# Design review of a nanobody against a Bradyrhizobium TfuA-like protein

The starting design was a 119-residue nanobody (VHH) that sat on a patch made mostly of loops on a TfuA-like core domain-containing protein from Bradyrhizobium. Every structure and outcome described here was computed, and none was measured.

Target sequence: MNRPDAAAPIADPVASPRMIVFAGPSITESEMRKHAVATYAAPVRRGDLADLDDYDTVVIVDGEFGQSLSVSPKEILGLLARGKTVIGASSMGALRASELDRSGMLGIGWVYDYFRRSVVRRDADVALVYSPFDMKPITVPMVDLEYWMEGASRAGLISRPDRARLLKAGRSIFFADRTPDRLMEALHRAVGASMLKTLLAFSDGVVPDVKSRDAVEAVRFGASRSARARDQG

Starting nanobody: DVQLVESGGGLVQAGGSLRLSCAASGFTVGSFGMYWGRQAPGKGREWVSGIIAPAGTIAYASSVKGRFTISRDNAKNTLYLQMNNLKPEDTALYYCAKPDSSLEGSYYWGQGTQVTVSS

Modelled complex:
């Protein structure tokens, strides 16, 4: 009666798609379907990569963190050794791609570039709490704030000291407590109401969702690559 | 075994109030994140509110913020949802959830309690 729901079901491939996407909070199945014909699977867990013979392209967006559940680099190297195209973005996928891109994994998007540029890769920067009911984010990951502040800085809206104060304010909140309300309170304290209003106007009143942006890009890239392979094969 | 039993639903006129309960057994309510969700007829599940572990930070969906209040009573091992100023669009099956500590990414769910708001 009160047994947990199974992990989000992997959709059966009706047209036998050659691409599988492991995701959750970064991109919904309905949003993925706007961009590609692919199998939608729950966030990747250790062992999920063992039986992917039907797929040429594996897109890793979201994954389960935790020592016993997280997908290992070894499992991904195994897919690469079997000639699969493996793409990472947004969250677990971006982190793994930043570790394995020199071994053939393809990294897509801003979060991947962020990890690649960083001296220290902080996996906590992609951490968030999301709803078990609809997979929607409840908290704001640090990568969304980093993306937002980079955009505002490039637009000339904040100084380097203001950017530093804003990032420090967000990072001082533990990821599981970083709700939008808690984040806005902290940013308000850091730079005041006028600057915060300017930042929100720049982002159309919301904190940008860079993980979703990157996930769409990765899905589109995977689909485009699969189509080109068929045309040239 | 983990069990979650929701109660307190019913028929209520718009503008009215209800208090939902989620009685938990097999674990200590205060030790985990706890969530309320709902499913309206013909629609997908939607998040309503949560108490997020470990700090107990409370969050609400925008559609219910200011009208609903989540709380828990650790002595009774029970999660609550106080629903005020109810609207017809709040009509749904309401259920609670907690994470499955033995299988990350999975949740235990109750069977739900029906809330029907008449105009």
């Amino acid at each position: 009666m009160n047994r947990p729901d199974a992990a989000a079901p992997i959709a059966d491939p009706v047209a036998s798609p050659r691409m599988i996407v492991f995701a959750g909070p970064s991109i919904t199945e309905s949003e993925m379907r706007k961009h590609a014909v692919a199998t939608y699977a729950a966030p990747v867990r250790r062992g999920d990569l063992a039986d992917l013979d039907d797929y040429d392209t594996v897109v890793i967006v979201d994954g389960e963190f935790g020592q016993s559940l997280s997908v290992s680099p070894k499992e991904i190297l195994g897919l690469l050794a079997r000639g699969k195209t493996v793409i990472g973005a947004s969250s677990m996928g971006a982190l793994r791609a930043s570790e394995l891109d020199r071994s053939g994994m393809l990294g897509i998007g801003w979060v991947y570039d962020y990890f690649r540029r960083s001296v220290v890769r902080r996996d906590a920067d992609v951490a968030l709490v999301y709803s078990p009911f609809d997979m929607k984010p409840i908290t704001v990951p640090m990568v969304d704030l980093e993306y937002w502040m980079e955009g505002a800085s490039r637009a000339g809206l904040i100084s380097r000291p203001d950017r530093a104060r804003l990032l420090k304010a967000g990072r001082s909140i533990f990821f599981a407590d970083r709700t939008p309300d808690r984040l806005m309170e902290a940013l308000h304290r850091a730079v005041g109401a006028s600057m915060l209003k300017t930042l929100l106007a720049f982002s159309d009143g919301v904190v940008p969702d860079v993980k979703s942006r990157d996930a769409v890009e990765a899905v589109r890239f995977g689909a485009s690559r699969s189509a080109r392979a068929r045309d040239q094969g | 075994d983990v069990q979650l039993v929701e109660s307190g639903g019913g028929l209520v006129q718009a503008g009215g109030s209800l208090r939902l309960s989620c009685a938990a057994s097999g674990f200590t309510v205060g030790s985990f994140g706890m969530y309320w969700g709902r499913q309206a007829p013909g629609k997908g599940r939607e998040w309503v509110s949560g108490i997020i572990a470990p700090a107990g930070t409370i969050a609400y969906a925008s559609s219910v913020k200011g009208r609903f209040t989540i709380s828990r009573d650790n002595a009774k091992n029970t999660l609550y949802l106080q629903m005020n100023n109810l609207k017809p669009e709040d009509t749904a099956l309401y259920y609670c959830a907690k994470p499955d500590s033995s299988l990350e990414g999975s949740y235990y769910w109750g069977q739900g309690t029906q809330v029907t708001v008449s105009s």

Residues are numbered sequentially along each chain, without an antibody numbering scheme.

The binder's Tyr35, Arg45, Trp47, Tyr95, Ala97 and Trp109 gathered around target Phe133, while Tyr35, Tyr107 and Trp109 met the neighboring Pro132. In CDR2, Ile52 lay against target Val129 and Ala176, Pro54 touched Phe174, and Thr57 hydrogen-bonded to Asp177 and Arg182. Framework Lys65 formed a salt bridge with target Asp181, and Glu104 in CDR3 rested on target Leu69, close to the like-charged Glu64.

## The middle of CDR3

Trial 1 changed binder Leu103 to Trp. The leucine had no consistent contact with the target. The mutation was predicted to be tolerated, without benefit, and the starting design remained the running best. The indole reached target Phe65, but this added aromatic contact apparently counted for little.

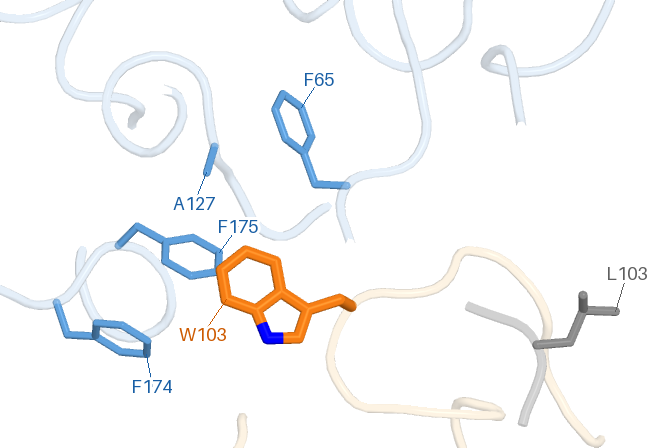
Leu103 to Trp, with the old binder laid onto the new pose, the old side chain in gray, the new one in orange, and target Phe65, Ala127, Phe174 and Phe175 in blue. Dashes in these pictures mark polar contacts in a single prediction; only those that persist from model to model count as bonds in the text.

## CDR2 and the pocket around target Phe133

Trial 2 took binder Ile52, which lay against target Val129 and Ala176, to Phe. This was predicted to impair binding severely. The nanobody could no longer be placed reliably, so the reason was uncertain, though a rigid ring may have been too large for the space.

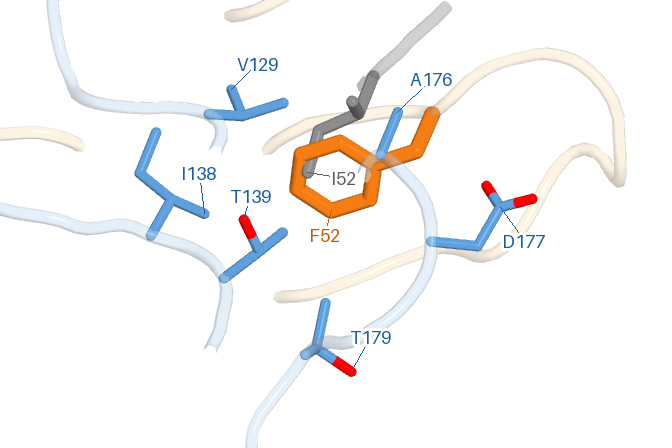
Ile52 to Phe, among target Val129, Ile138, Thr139, Ala176, Asp177 and Thr179.

Trial 3 changed the same Ile52 to Arg, again beside target Val129 and Ala176. The predicted effect was strongly negative, and no dependable binding mode emerged. A long, charged side chain probably suited these nonpolar neighbors poorly, despite target Asp177 nearby.

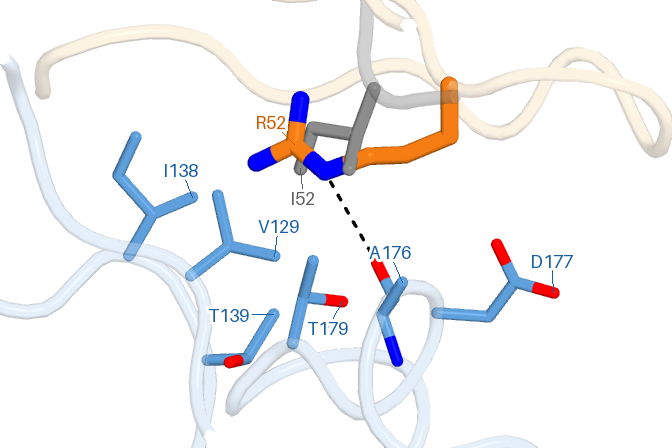
Ile52 to Arg, with target Val129, Ile138, Ala176 and Asp177 among the residues shown.

In trial 4, the mutation was Ala97 to Val at the base of CDR3, where the alanine's methyl group touched target Phe133. It was predicted to be highly damaging. The position of the binder became uncertain, perhaps because the branched valine took up room that the target's ring needed.

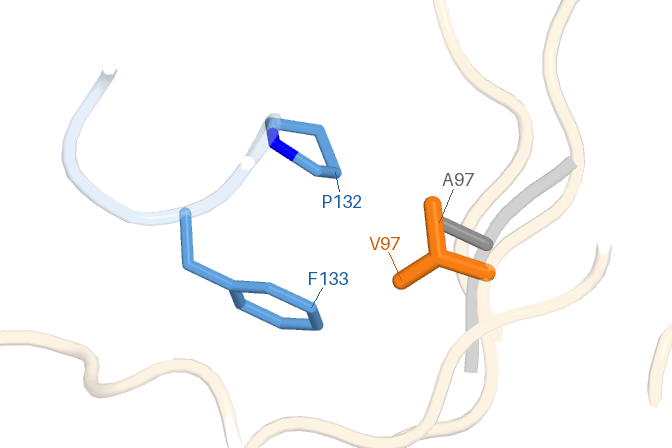
Ala97 to Val, beside target Pro132 and Phe133.

Trial 5 changed Thr57 to Ala in CDR2. The threonine had leaned on target Asp177 and hydrogen-bonded to both it and Arg182. The mutation was expected to reduce affinity. It gave no trustworthy pose to inspect, but loss of the hydroxyl that served these charged partners was a plausible cause.

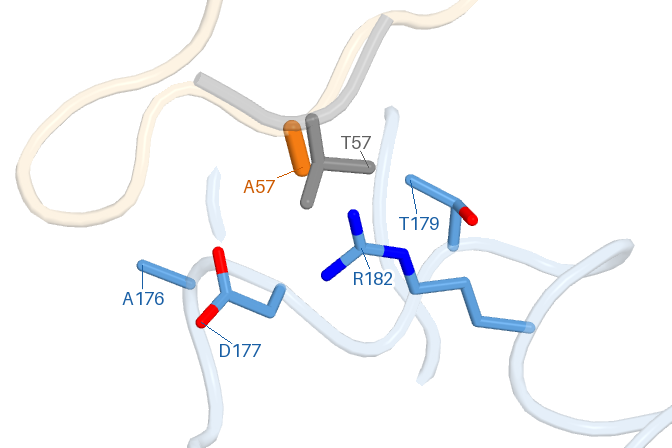
Thr57 to Ala, near target Ala176, Asp177, Thr179 and Arg182.

Trial 6 changed Ala53 to Ser, at a CDR2 position that only grazed target Ala176. The predicted effect was strongly positive, and this variant became the running best. Ser53 settled against Ala176 and hydrogen-bonded to target Asp177, while binder Tyr35 lost its contact with Phe133. The small hydroxyl probably gave the carboxylate another partner without crowding the loop.

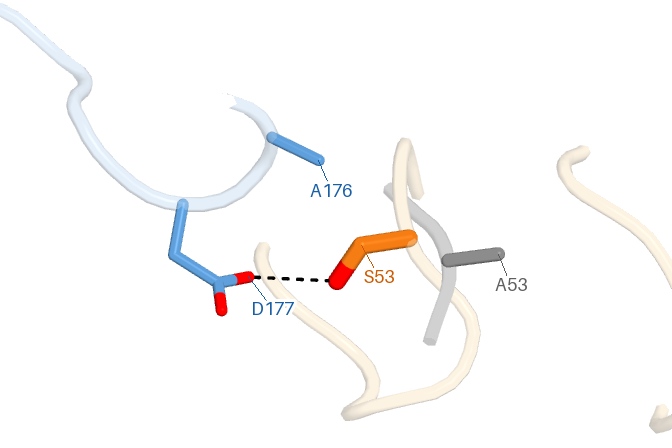
Ala53 to Ser, next to target Ala176 and Asp177.

## Along the CDR3 and CDR2 loops

Trial 7 combined Pro99 to Gly with Asp100 to Leu in CDR3, where neither original residue had a lasting contact with the target. The pair was predicted to improve binding and joined Ser53 in the running best. Neither new residue engaged the target steadily, so the contacts did not explain the gain. A freer backbone or the removal of a charge might have helped, but the two mutations were never separated.

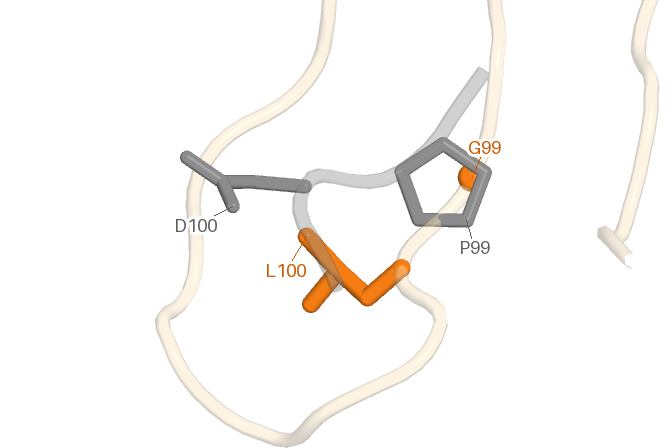
Pro99 to Gly and Asp100 to Leu, with the old binder laid onto the new pose and no target residue close enough to draw.

Trial 8 paired Ala55 to Val with Thr57 to Val in CDR2. Ala55 had only brushed target Asp177, whereas Thr57 hydrogen-bonded to Asp177 and Arg182. Together the mutations were expected to reduce affinity sharply. Val55 remained marginal, Val57 touched Asp177 without either hydrogen bond, and binder Ser53 lost its packing on Ala176. The missing hydroxyl was a likely factor, as in trial 5, although extra bulk at position 55 could have contributed.

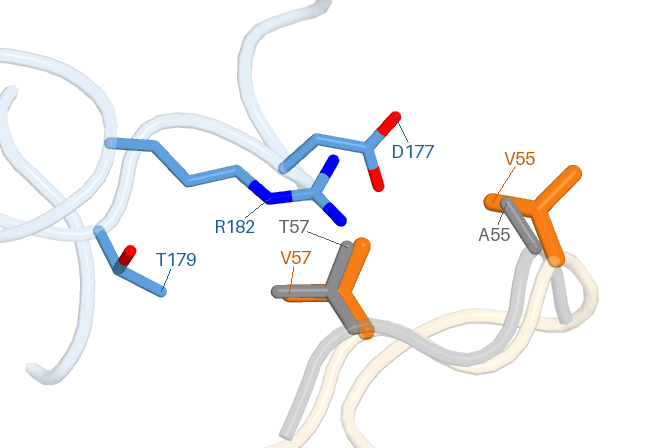
Ala55 to Val and Thr57 to Val, with target Asp177, Thr179 and Arg182.

Trial 9 changed Ser102 to Arg, at a CDR3 position then without a stable target partner. The predicted effect was neutral, so the serine stayed. Arginine merely skimmed target Ser68 and Leu69, probably too lightly to matter.

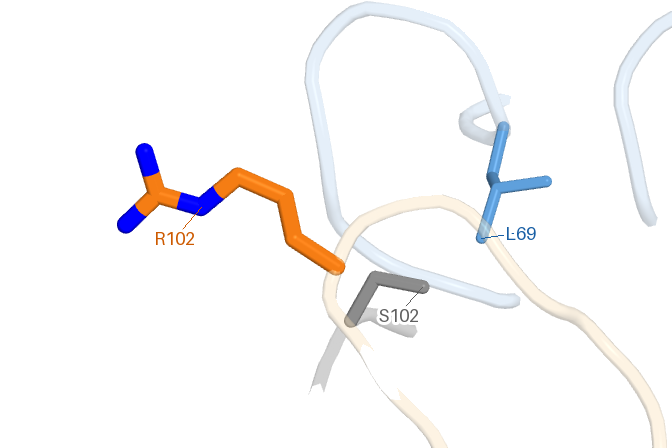
Ser102 to Arg, near target Leu69.

Trial 10 shortened binder Glu104, which rested on target Leu69, to Asp. Predicted binding was essentially unchanged, and the running best was kept. In place of the Leu69 contact, Asp104 made a backbone hydrogen bond to the target's Arg45, possibly an even trade.

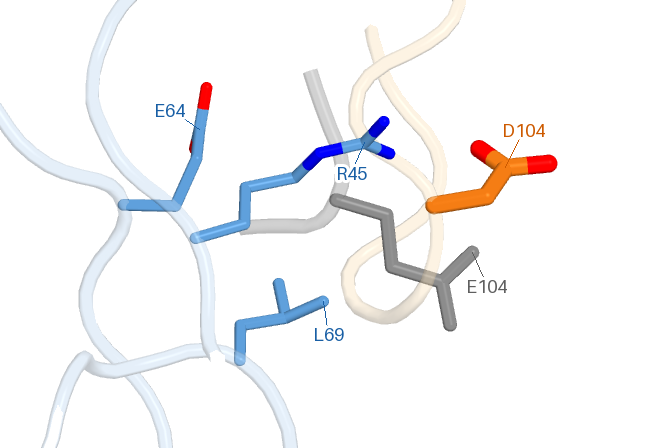
Glu104 to Asp, with target Arg45, Glu64 and Leu69.

Trial 11 made two CDR3 mutations, Glu104 to Val and Tyr107 to Thr, whose old side chains touched target Leu69 and Pro132, respectively. The combination was predicted to be tolerated but brought no gain and was not carried forward. The binder shifted, with Val104 against target Glu64 and Thr107 out of steady contact. Removing an acid near Glu64 may have offset the lost aromatic packing.

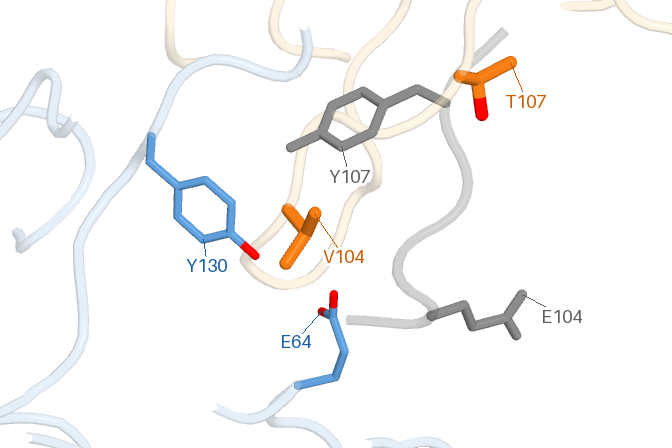
Glu104 to Val and Tyr107 to Thr, with the old binder laid onto the new pose and target Glu64 and Tyr130 shown.

## The CDR2 and CDR1 face

Trial 12 changed binder Ser53 to Asp. The serine had packed against target Ala176 and hydrogen-bonded to Asp177. The mutation was predicted to be very damaging. Asp53 lost that bond and scarcely reached Ala176, while binder Ile52 regained target Val129 and Glu104 left Leu69. Replacing a hydrogen-bond donor with a negative charge beside Asp177 was the likely problem.

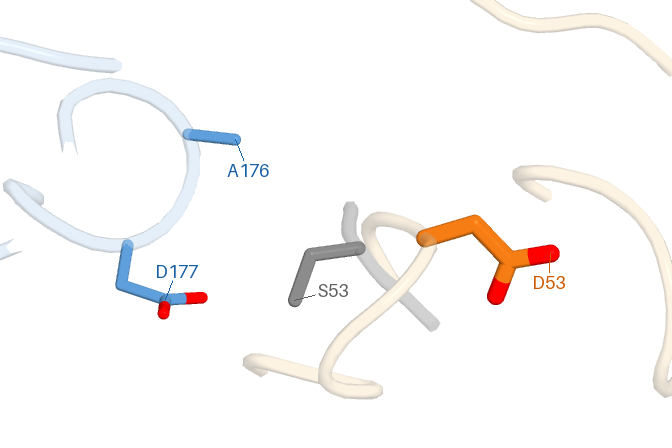
Ser53 to Asp, beside target Ala176 and Asp177.

Trial 13 changed binder Ile52 to Tyr. In the running best, the isoleucine lay against target Ile138. A large loss of affinity was predicted, and the complex had no reliable arrangement. Together with the Phe and Arg variants, this suggested a space too tight for side chains much larger than isoleucine.

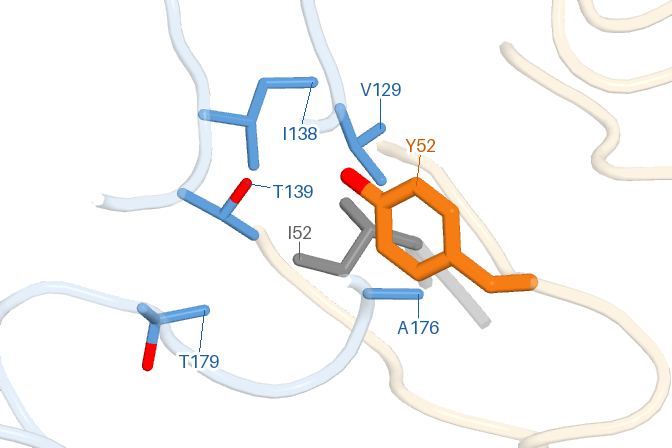
Ile52 to Tyr, among target Val129, Ile138, Thr139, Ala176 and Thr179.

Trial 14 changed Tyr35 to Glu in CDR1, where the ring touched target Pro132 and Ile138. This was predicted to be advantageous, and the variant became the running best. Glu35 kept only the Pro132 contact, and binder Glu104 left target Leu69. Binder Leu100, however, now packed against target Tyr130 and Pro132 and formed a main-chain hydrogen bond with the backbone of Tyr130. Glu35 made no salt bridge with the target, so the benefit may have come from removing the ring and letting CDR3 approach.

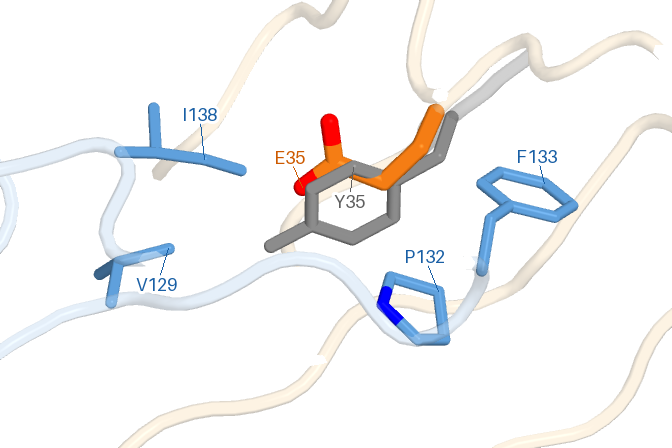
Tyr35 to Glu, with target Val129, Pro132, Phe133 and Ile138.

## The whole interface

The best design overall carried Tyr35 to Glu, Ala53 to Ser, Pro99 to Gly and Asp100 to Leu. Together these were expected to enhance affinity greatly over the start, and the interface was modelled with confidence.

Final nanobody: DVQLVESGGGLVQAGGSLRLSCAASGFTVGSFGMEWGRQAPGKGREWVSGIISPAGTIAYASSVKGRFTISRDNAKNTLYLQMNNLKPEDTALYYCAKGLSSLEGSYYWGQGTQVTVSS

In this complex, CDR3 ran closely along the target. Leu100 also reached target Met135, Ser101 lay on Val129 and Phe175, and Leu103 met Phe65 and Phe175. The backbone of Ser102 hydrogen-bonded to those of target Phe65 and Leu128. Positions 102 and 103 had been varied before these contacts appeared, so their earlier tolerance may not carry over.

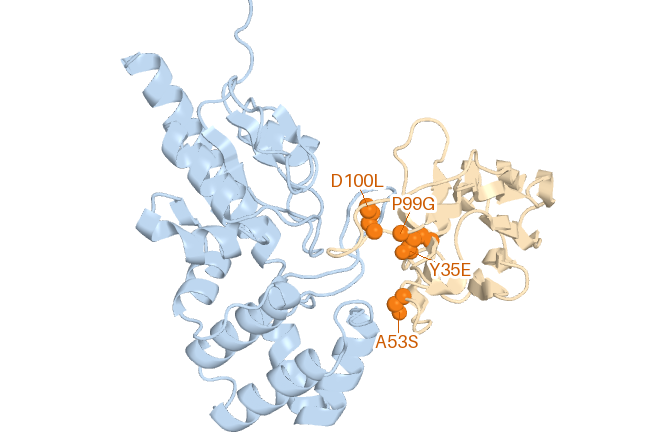
The final complex, with the target in pale blue, the binder in pale orange and the side chains that differ from the start as orange spheres.

## What this target wants from a binder

The predictions favored a largely aromatic cradle for target Pro132 and Phe133, formed by binder Arg45, Tyr95 and Trp109 with a small alanine at 97, and with Trp47 alongside on target Ile138. In CDR2 they favored a compact aliphatic side chain at 52 and small hydroxyl-bearing residues, Ser53 facing target Asp177 and Thr57 bridging Asp177 and Arg182. The salt bridge from Lys65 to target Asp181 persisted, though it was never tested.

They also favored a CDR3 able to pair its backbone with target Phe65, Leu128 and Tyr130, an arrangement seen with Gly99, Leu100 and Glu in place of Tyr at 35. The substitutions tried at binder positions 102, 103, 104 and 107 offered no predicted gain. The changes to avoid, on these predictions, were aromatic or long charged residues at 52, added bulk at 97, an acid at 53 and loss of the hydroxyl at 57.